The target is a CheW-like domain-containing protein from Natrialbaceae.

Target sequence: MTSRPTSGPADESDNSPTGDRWTVLAFTVGADRYCISLSAVDAVVGVTEADPLESAPDPWNAGTVTVDGTPVRVVDLPRVFSAGTVERVDDPALVVLTADAVGSDATGTAAESSSQRYGWLVDDVGVTETVDPATIQPVRTSARVIRGQVVLESGRAMVLDERVMHVRK

Starting nanobody, numbered sequentially along the chain: EVQLVESGGGLVQAGGSLRLSCAASGSTSDYLKSGWYRQAPGKQRVVVASIFVFGFTRYSNSVKGRFTISRDNAKNTVYLQMNSLKPEDTAVYYCWLLDDDLANYWGQGTQVTVSS

Backbone model:
């Protein structure tokens, strides 16, 4: 095993997510905890006017929020993950995904070259945590939005696969 | 296409028990979340219990300690064991499934009536 030099970020192609460490951002939707790879997150911003977003008929396209001059399509995760009435929190957050986060799945069907940026409306954003990838308990499926589950210091969380979430949406 | 069929509803005396079943056709173990919602007359449909693909469960406060949700993955069936039933549990109970493509499916509903 060879230790990595710390002088630059350029050396990630063979080692990064399959290497020794994996950093996630934890967040909540309803009563449930989720996380995604921090590498998929561009920004986290507060949302002060969620009411117009909530009235949109399609929770996968609940409106647009401009973040640093970039229009971001809002995905209303509380409505996506709920079958009933959604109780809104006072200070929801928008987890803005990187342009690269919307990528191909295992089939390559959604290798979108589009400029579409996505943000996930969530109820609360927790802290980042570093986890050992070997502790992730995988789901036995061939295609899934859930990579597995992990026990974080903040509690048990479901690991979302942001690359497949927006396929066909 | 997934189809959900509930069974096990009916009339029961307060303090009694019922077990609801929800069988899914066209679905396998490829789900994110499944559960039971209920709708009392004149009220909105609200969550009762849910179970995640990893097996952990959630309950509304009104049923916690009395109801138990479980799933038999081999049969694609989710169950709700309802004990210590109260008149306020009277509602139409709906099975719900969120699959791993985030598509929602609902059953037709089954009536539970708890008499005092």
């Amino acid at each position: 095993m060879t230790s990595r030099p710390t002088s630059g970020p350029a050396d990630e192609s063979d080692n990064s997510p399959t290497g020794d460490r994996w950093t996630v951002l934890a967040f909540t939707v309803g009563a449930d905890r989720y996380c995604i790879s921090l590498s998929a997150v561009d920004a986290v911003v507060g949302v002060t006017e969620a009411d117009p977003l909530e009235s949109a008929p399609d929770p996968w396209n609940a409106g647009t929020v401009t973040v640093d001059g970039t229009p971001v399509r809002v995905v209303d995760l509380p409505r996506v993950f709920s079958a009933g009435t959604v109780e809104r929190v006072d200070d929801p957050a928008l987890v803005v995904l990187t342009a690269d986060a919307v990528g191909s799945d295992a089939t390559g069907t959604a290798a979108e070259s589009s400029s579409q940026r996505y943000g996930w409306l969530v109820d609360d954003v927790g802290v980042t945590e570093t986890v050992d990838p070997a502790t992730i308990q995988p789901v036995r499926t061939s295609a899934r939005v859930i990579r597995g589950q992990v026990v974080l210091e903040s509690g048990r969380a479901m690991v979302l696969d942001e690359r497949v979430m927006h396929v066909r949406k | 296409e997934v189809q959900l069929v509930e069974s096990g509803g009916g009339l029961v005396q307060a303090g009694g028990s019922l077990r609801l079943s929800c069988a899914a056709s066209g679905s396998t173990s490829d789900y994110l979340k499944s559960g039971w919602y209920r709708q009392a007359p004149g009220k909105q449909r609200v969550v009762v219990a849910s179970i995640f693909v990893f097996g952990f469960t959630r309950y509304s406060n009104s049923v916690k300690g009395r109801f138990t949700i479980s799933r038999d993955n081999a049969k694609n069936t989710v169950y709700l064991q309802m004990n210590s039933l109260k008149p306020e549990d009277t509602a139409v109970y709906y099975c719900w499934l969120l699959d791993d493509d985030l598509a929602n499916y609902w059953g037709q509903g089954t009536q539970v009536t708890v008499s005092s």

All structures and binding effects described here are predicted by computation, not measured in a laboratory.

## Phe52 to Trp

Mutating phenylalanine 52 to tryptophan in the binder's CDR2 leaves the predicted ranking essentially unchanged. The phenylalanine rests against the target's Asp32 and Met158. Tryptophan keeps these contacts, reaches the target's Tyr34 and adds a hydrogen bond to Asp32. Elsewhere, the binder's Leu32 loses the target's Phe81, and the binder's Asp100 loses a backbone hydrogen bond to the target's Val145. These losses may cancel what the larger ring adds. The starting design remains the parent.

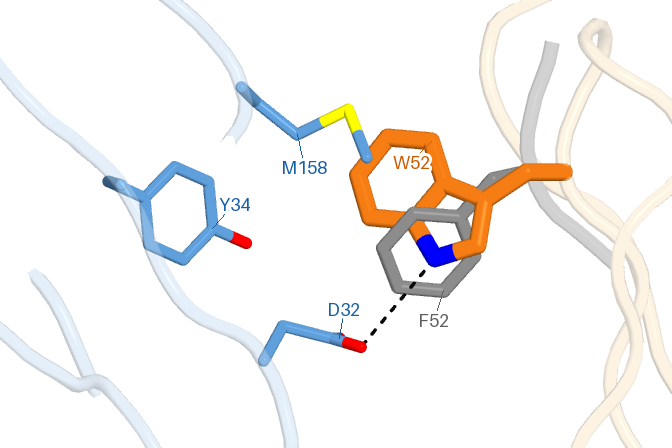
Phenylalanine 52 to tryptophan, with the old side chain in gray, the new one in orange and the target's Asp32, Tyr34 and Met158 in blue. Only one of the repeated predictions is pictured each time, with dashes for its possible hydrogen bonds; the description keeps to bonds found in a majority of the models.

## Leu102 to Glu

Changing leucine 102 to glutamate in CDR3 brings a large predicted loss. The leucine sits in a hydrophobic patch formed by the target's Trp60, Val80, Phe81, Val145 and Met165. The variant has no reliable modelled pose, but a carboxylate would plausibly be costly to bury among these side chains.

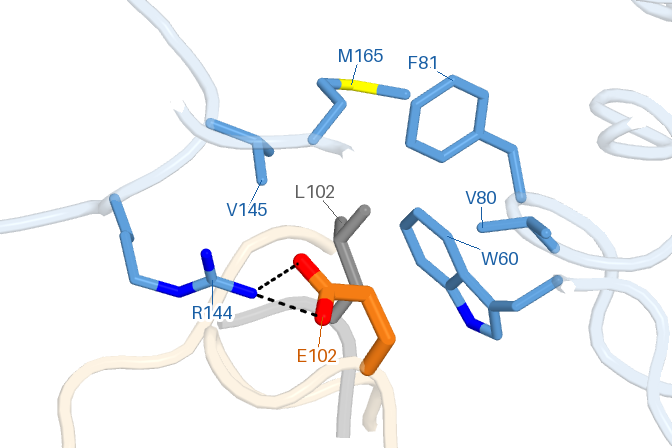
Leucine 102 to glutamate, with the target's Trp60, Val80, Phe81, Val145 and Met165.

## Phe54 to Asp

With phenylalanine 54 mutated to aspartate in CDR2, the variant ranks lower than the parent. The ring lies across the target's Val139, Ile146, Gly148, Gln149 and Met158. The aspartate variant cannot be placed with confidence, so its contacts are unknown. A negative charge may be unwelcome on this largely nonpolar surface, even with the target's Arg156 nearby.

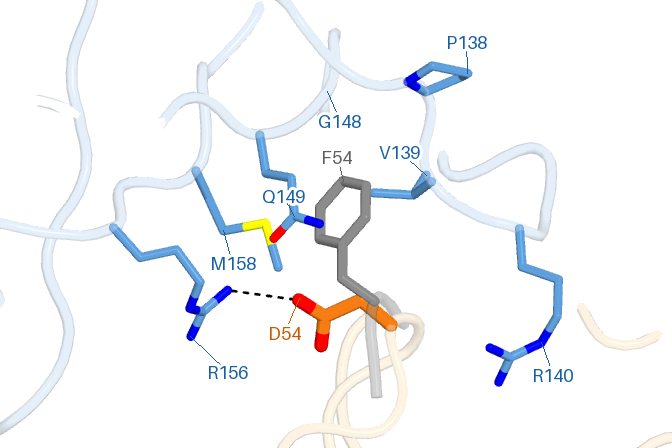
Phenylalanine 54 to aspartate, with the target's Val139, Arg140, Gln149, Arg156 and Met158.

## Leu102 to Ile

The mutation of leucine 102 to isoleucine ranks far lower and leaves the binding mode uncertain. Isoleucine matches leucine in size and hydrophobicity but branches closer to the backbone. The target's patch around Trp60 and Phe81 therefore seems to select for shape as well as nonpolar character.

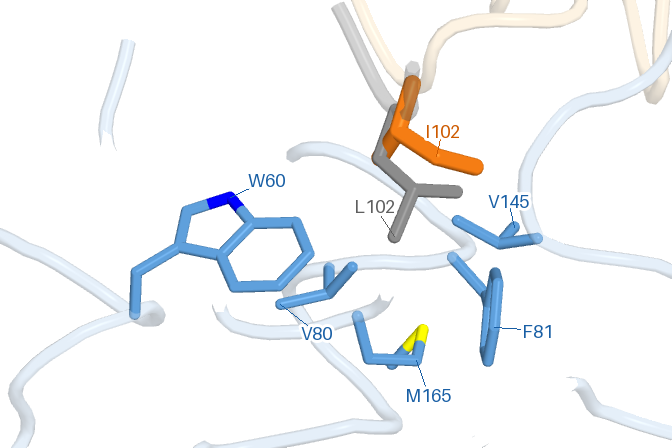
Leucine 102 to isoleucine, with the target's Trp60, Val80, Phe81, Val145 and Met165.

## Phe52 to Thr

Mutating phenylalanine 52 to threonine gives a predicted gain. The smaller side chain still touches the target's Met158 but no longer reaches its Asp32, which also loses a salt bridge to the binder's Arg58. Meanwhile, Asp101 in CDR3 moves against the target's Arg144 and forms a salt bridge with it. Removing the ring may let the binder settle differently, although the local contacts alone do not explain the gain. This variant becomes the parent.

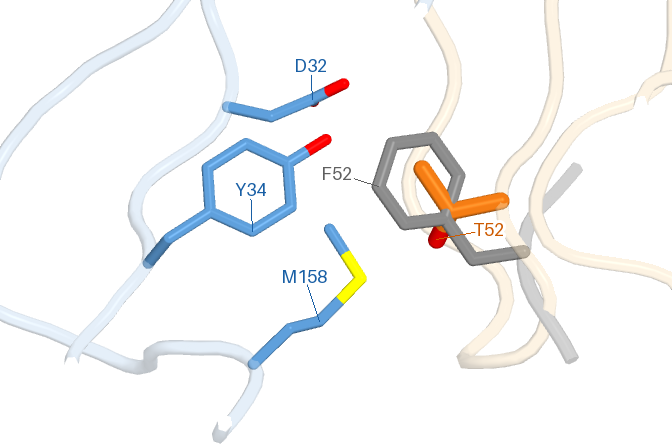
Phenylalanine 52 to threonine, with the target's Asp32, Tyr34 and Met158.

## Leu102 to Thr

A large predicted loss follows the mutation of leucine 102 to threonine. Threonine still meets the target's Trp60, Val80 and Val145 but falls short of Phe81 and Met165. The binder's Asp100 and Asp101 pick up the target's Ala143 and Lys169 respectively, while Asp101 loses its packing against Arg144. Short, partly polar and branched like isoleucine, threonine probably fills the hydrophobic patch poorly. The parent keeps its leucine.

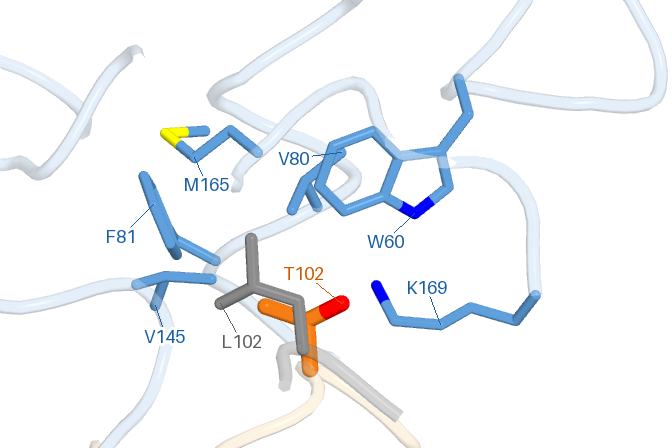
Leucine 102 to threonine, with the target's Trp60, Val80, Phe81, Val145 and Met165.

## Phe54 to Asn

Changing phenylalanine 54 to asparagine makes no appreciable difference to the predicted ranking. Of the target surface that the ring covers, asparagine retains only Met158. In exchange, the binder's Tyr31 meets the target's Arg140, and the binder's Asp100 meets the target's Ala143. The ring thus appears dispensable, which suggests that aspartate's difficulty lies in its charge more than its size. The mutation is not adopted in this parent.

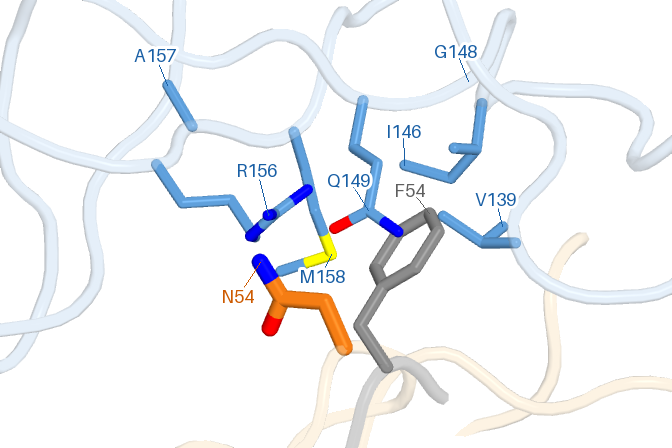
Phenylalanine 54 to asparagine, with the target's Val139, Ile146, Gln149, Arg156 and Met158.

## Asp30 to Ser

The variant with aspartate 30 mutated to serine in CDR1 ranks level with the parent. The aspartate forms a salt bridge with the target's Arg140, whereas serine only grazes Thr141 and Ser142 in the same loop. In CDR3, Asp100 gains the target's Ala143 and Asp101 loses its packing against Arg144. The Arg140 bridge seems to contribute little, as is common for ion pairs open to water. Aspartate stays.

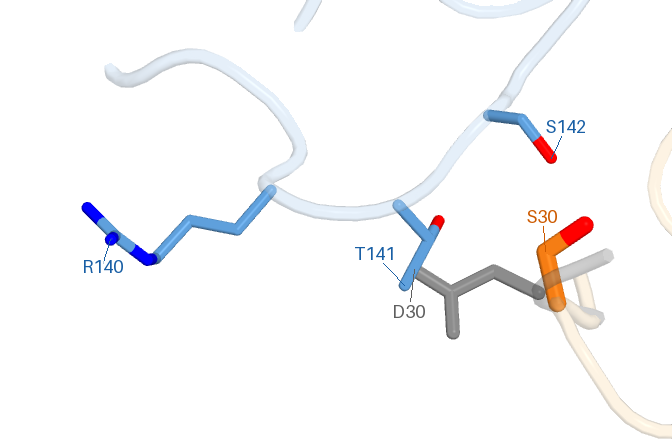
Aspartate 30 to serine, with the target's Arg140, Thr141 and Ser142.

## Ser29 to Tyr

Mutating serine 29 to tyrosine in CDR1 yields neither a predicted gain nor a loss. Neither side chain makes lasting contact with the target, so the added ring apparently finds no surface to use. The parent is unchanged.

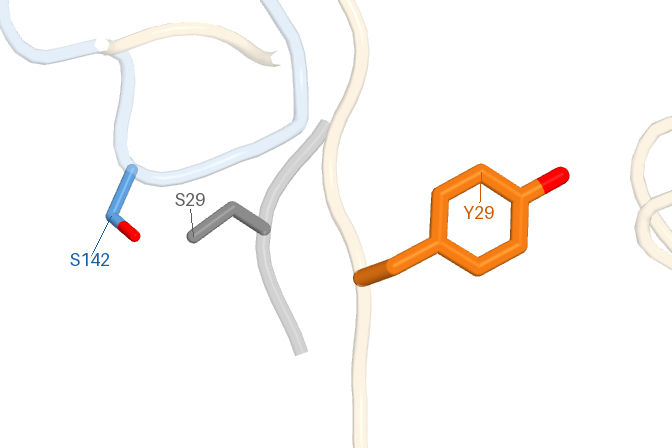
Serine 29 to tyrosine, with the target's Ser142.

## Leu98 to Phe

With leucine 98 changed to phenylalanine in CDR3, the design ranks far lower. The leucine leans on Phe81, in a helix of the target, and the variant has no dependable pose. Aromatic rings can pair well, but the binder's Leu32 and Leu102 also gather around Phe81, probably leaving little room for a larger, rigid side chain.

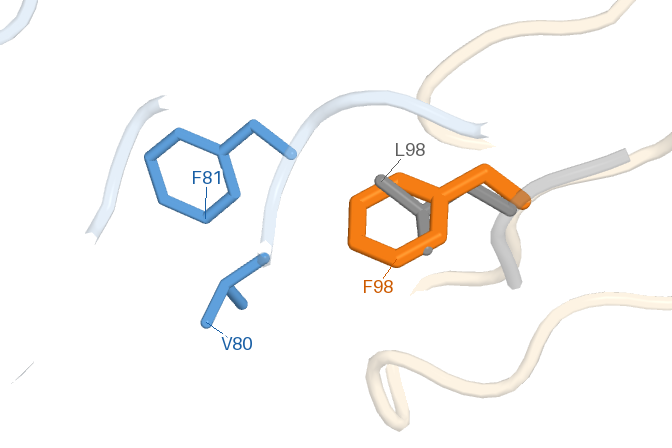
Leucine 98 to phenylalanine, with the target's Val80 and Phe81.

## Thr52 to Ser

The mutation of threonine 52 to serine is about neutral in the predictions. Without the methyl group, contact with the target's Met158 becomes marginal. The binder's Asp100 gains the target's Ala143, and Asp101 loses its salt bridge with Arg144. Since the ranking holds, that bridge is unlikely to be the whole reason for threonine's advantage over phenylalanine, and small size may matter more. Threonine is retained.

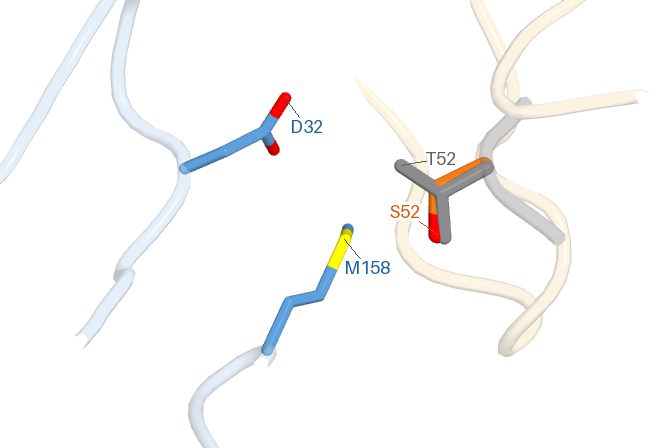
Threonine 52 to serine, with the target's Asp32 and Met158.

## Leu32 to Val

Changing leucine 32 to valine in CDR1 produces a predicted gain. In the parent, the leucine touches the target's Phe81, Ile146 and Met158. Valine keeps Phe81 and Ile146 while giving up Met158, and the binder's Arg58 regains its salt bridge with the target's Asp32. The shorter side chain may preserve the useful hydrophobic contact while letting neighboring loops sit more comfortably. This variant, carrying Val32 and Thr52, becomes the parent.

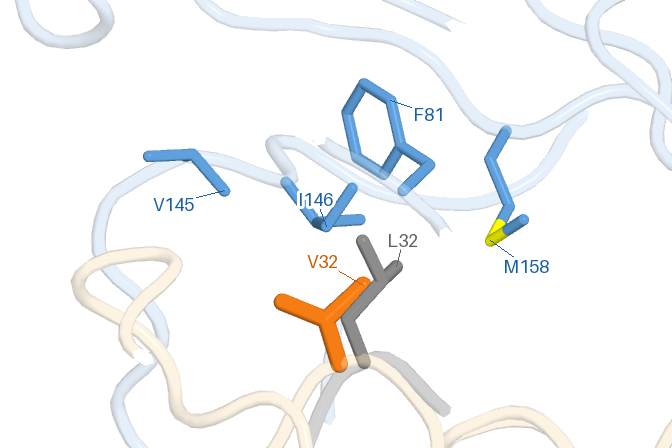
Leucine 32 to valine, with the target's Phe81, Val145, Ile146 and Met158.

## Phe54 to Asn with Val32

Mutating phenylalanine 54 to asparagine in the new parent ranks higher. Asparagine again gives up most of the ring's contacts and keeps the target's Met158, but now it hydrogen bonds to Gln149 and makes a backbone hydrogen bond with Arg156, both on target strands. The binder's Val53 takes over contact with the target's Val139, and framework Asn73 meets the target's Arg140. The binder's Asp30 loses a hydrogen bond to the target's Thr141.

The same mutation is neutral with Leu32, so its benefit depends on Val32. Valine may allow CDR2 to sit where the new hydrogen bonds can form. The asparagine is carried forward.

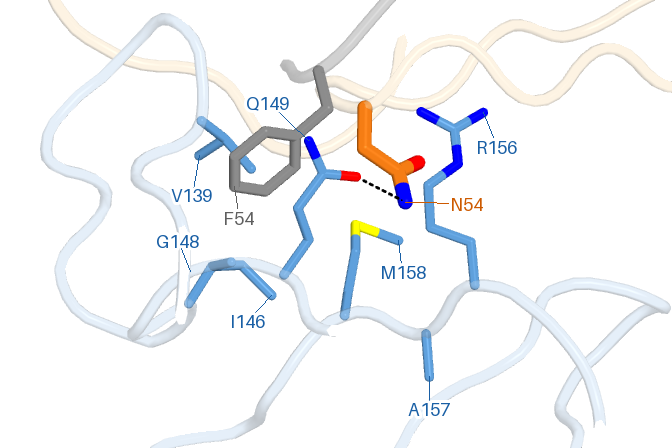
Phenylalanine 54 to asparagine, with the target's Val139, Ile146, Gln149, Arg156 and Met158.

## Lys33 to Tyr

The mutation of lysine 33 to tyrosine in CDR1 causes a large predicted loss. The lysine forms a salt bridge with the target's Asp32 and a hydrogen bond to the backbone of Phe81, linking separate parts of the site. No trustworthy pose emerges for the variant. Tyrosine cannot supply the charge, and its ring may not fit where the flexible lysine does.

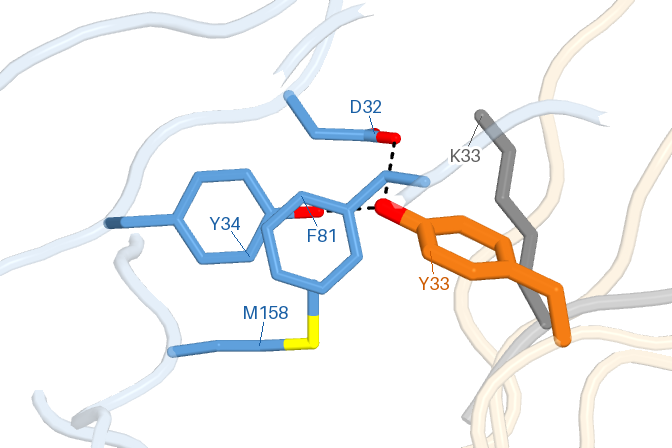
Lysine 33 to tyrosine, with the target's Asp32, Tyr34, Phe81 and Met158.

## Trp96 to Met

With tryptophan 96 mutated to methionine in CDR3, the variant ranks far below the parent. The indole lies along the target's Phe81, Ser82 and Ala83, where the helix gives way to a loop. The variant's placement is unresolved. Methionine is hydrophobic too, but probably cannot replace such a broad, flat surface.

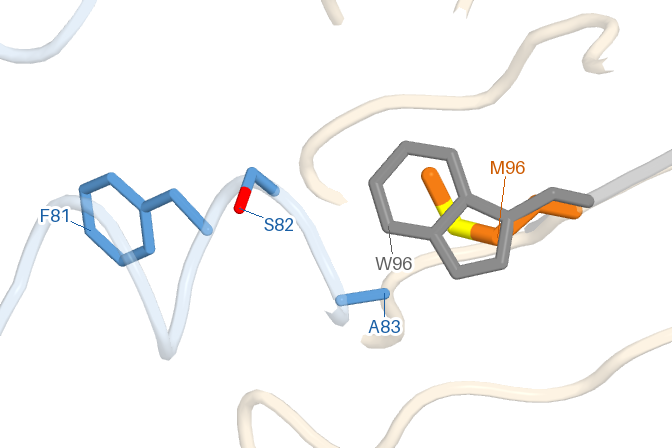
Tryptophan 96 to methionine, with the target's Phe81, Ser82 and Ala83.

## Phe56 to Arg

Changing phenylalanine 56 to arginine in CDR2 results in a predicted loss. The ring rests against the target's Arg156, an arrangement that can favor a cation–π interaction. The new arginine drops that contact and hydrogen bonds to the backbone of the target's Ala31. This bond apparently does not make up for the ring, and repulsion between the arginines may add to the cost. Phenylalanine stays.

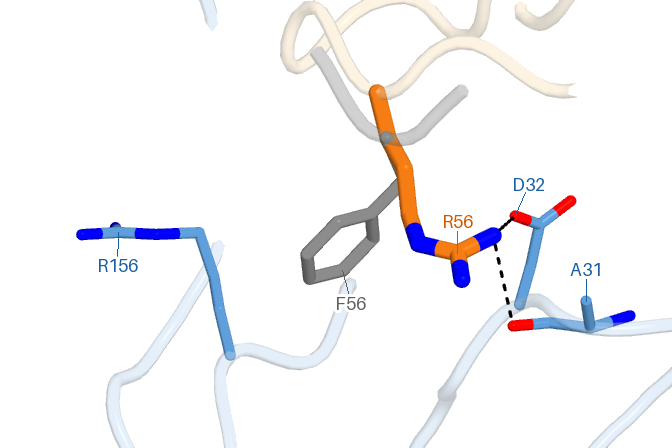
Phenylalanine 56 to arginine, with the target's Ala31, Asp32 and Arg156.

## What the target wants

The best design combines leucine 32 to valine, phenylalanine 52 to threonine and phenylalanine 54 to asparagine. It ranks far higher than the starting design, and its interface is predicted with confidence.

Final sequence: EVQLVESGGGLVQAGGSLRLSCAASGSTSDYVKSGWYRQAPGKQRVVVASITVNGFTRYSNSVKGRFTISRDNAKNTVYLQMNSLKPEDTAVYYCWLLDDDLANYWGQGTQVTVSS

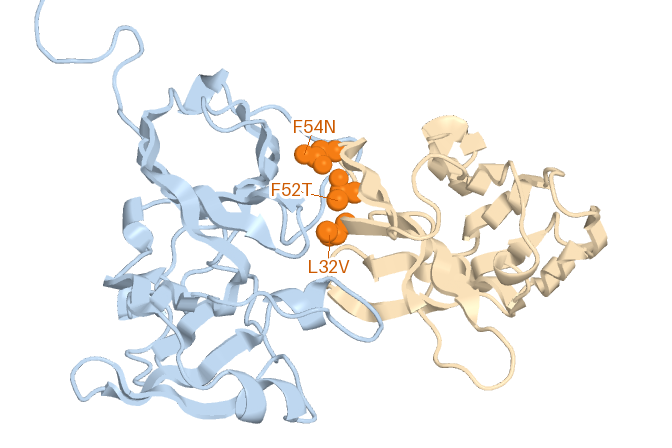
The final complex, with the target in pale blue, the binder in pale orange and the side chains that differ from the start as orange spheres.

The predictions favor preserving the binder residues around the target's Phe81: the broad ring of Trp96, the leucines at 98 and 102, and the positive charge of Lys33, which also pairs with the target's Asp32. Every substitution tried at these positions brings a large predicted loss, even isoleucine at 102. Framework Tyr37 and Trp106 meet the target's Ala83, and the binder's Asp101 pairs with the target's Arg144, but these positions are untested.

Around the target's Met158, the predictions favor smaller side chains: a compact hydrophobic valine at binder position 32, threonine or serine at 52, and, alongside Val32, a neutral hydrogen-bonding asparagine at 54. An aromatic ring at 56 is preferred over arginine against the target's Arg156, while the mutations tried at 29 and 30 make little difference. The changes they argue against are a negative charge at 54 or 102, branching near the backbone at 102, extra bulk at 98, and loss of the lysine at 33 or the rings at 56 and 96.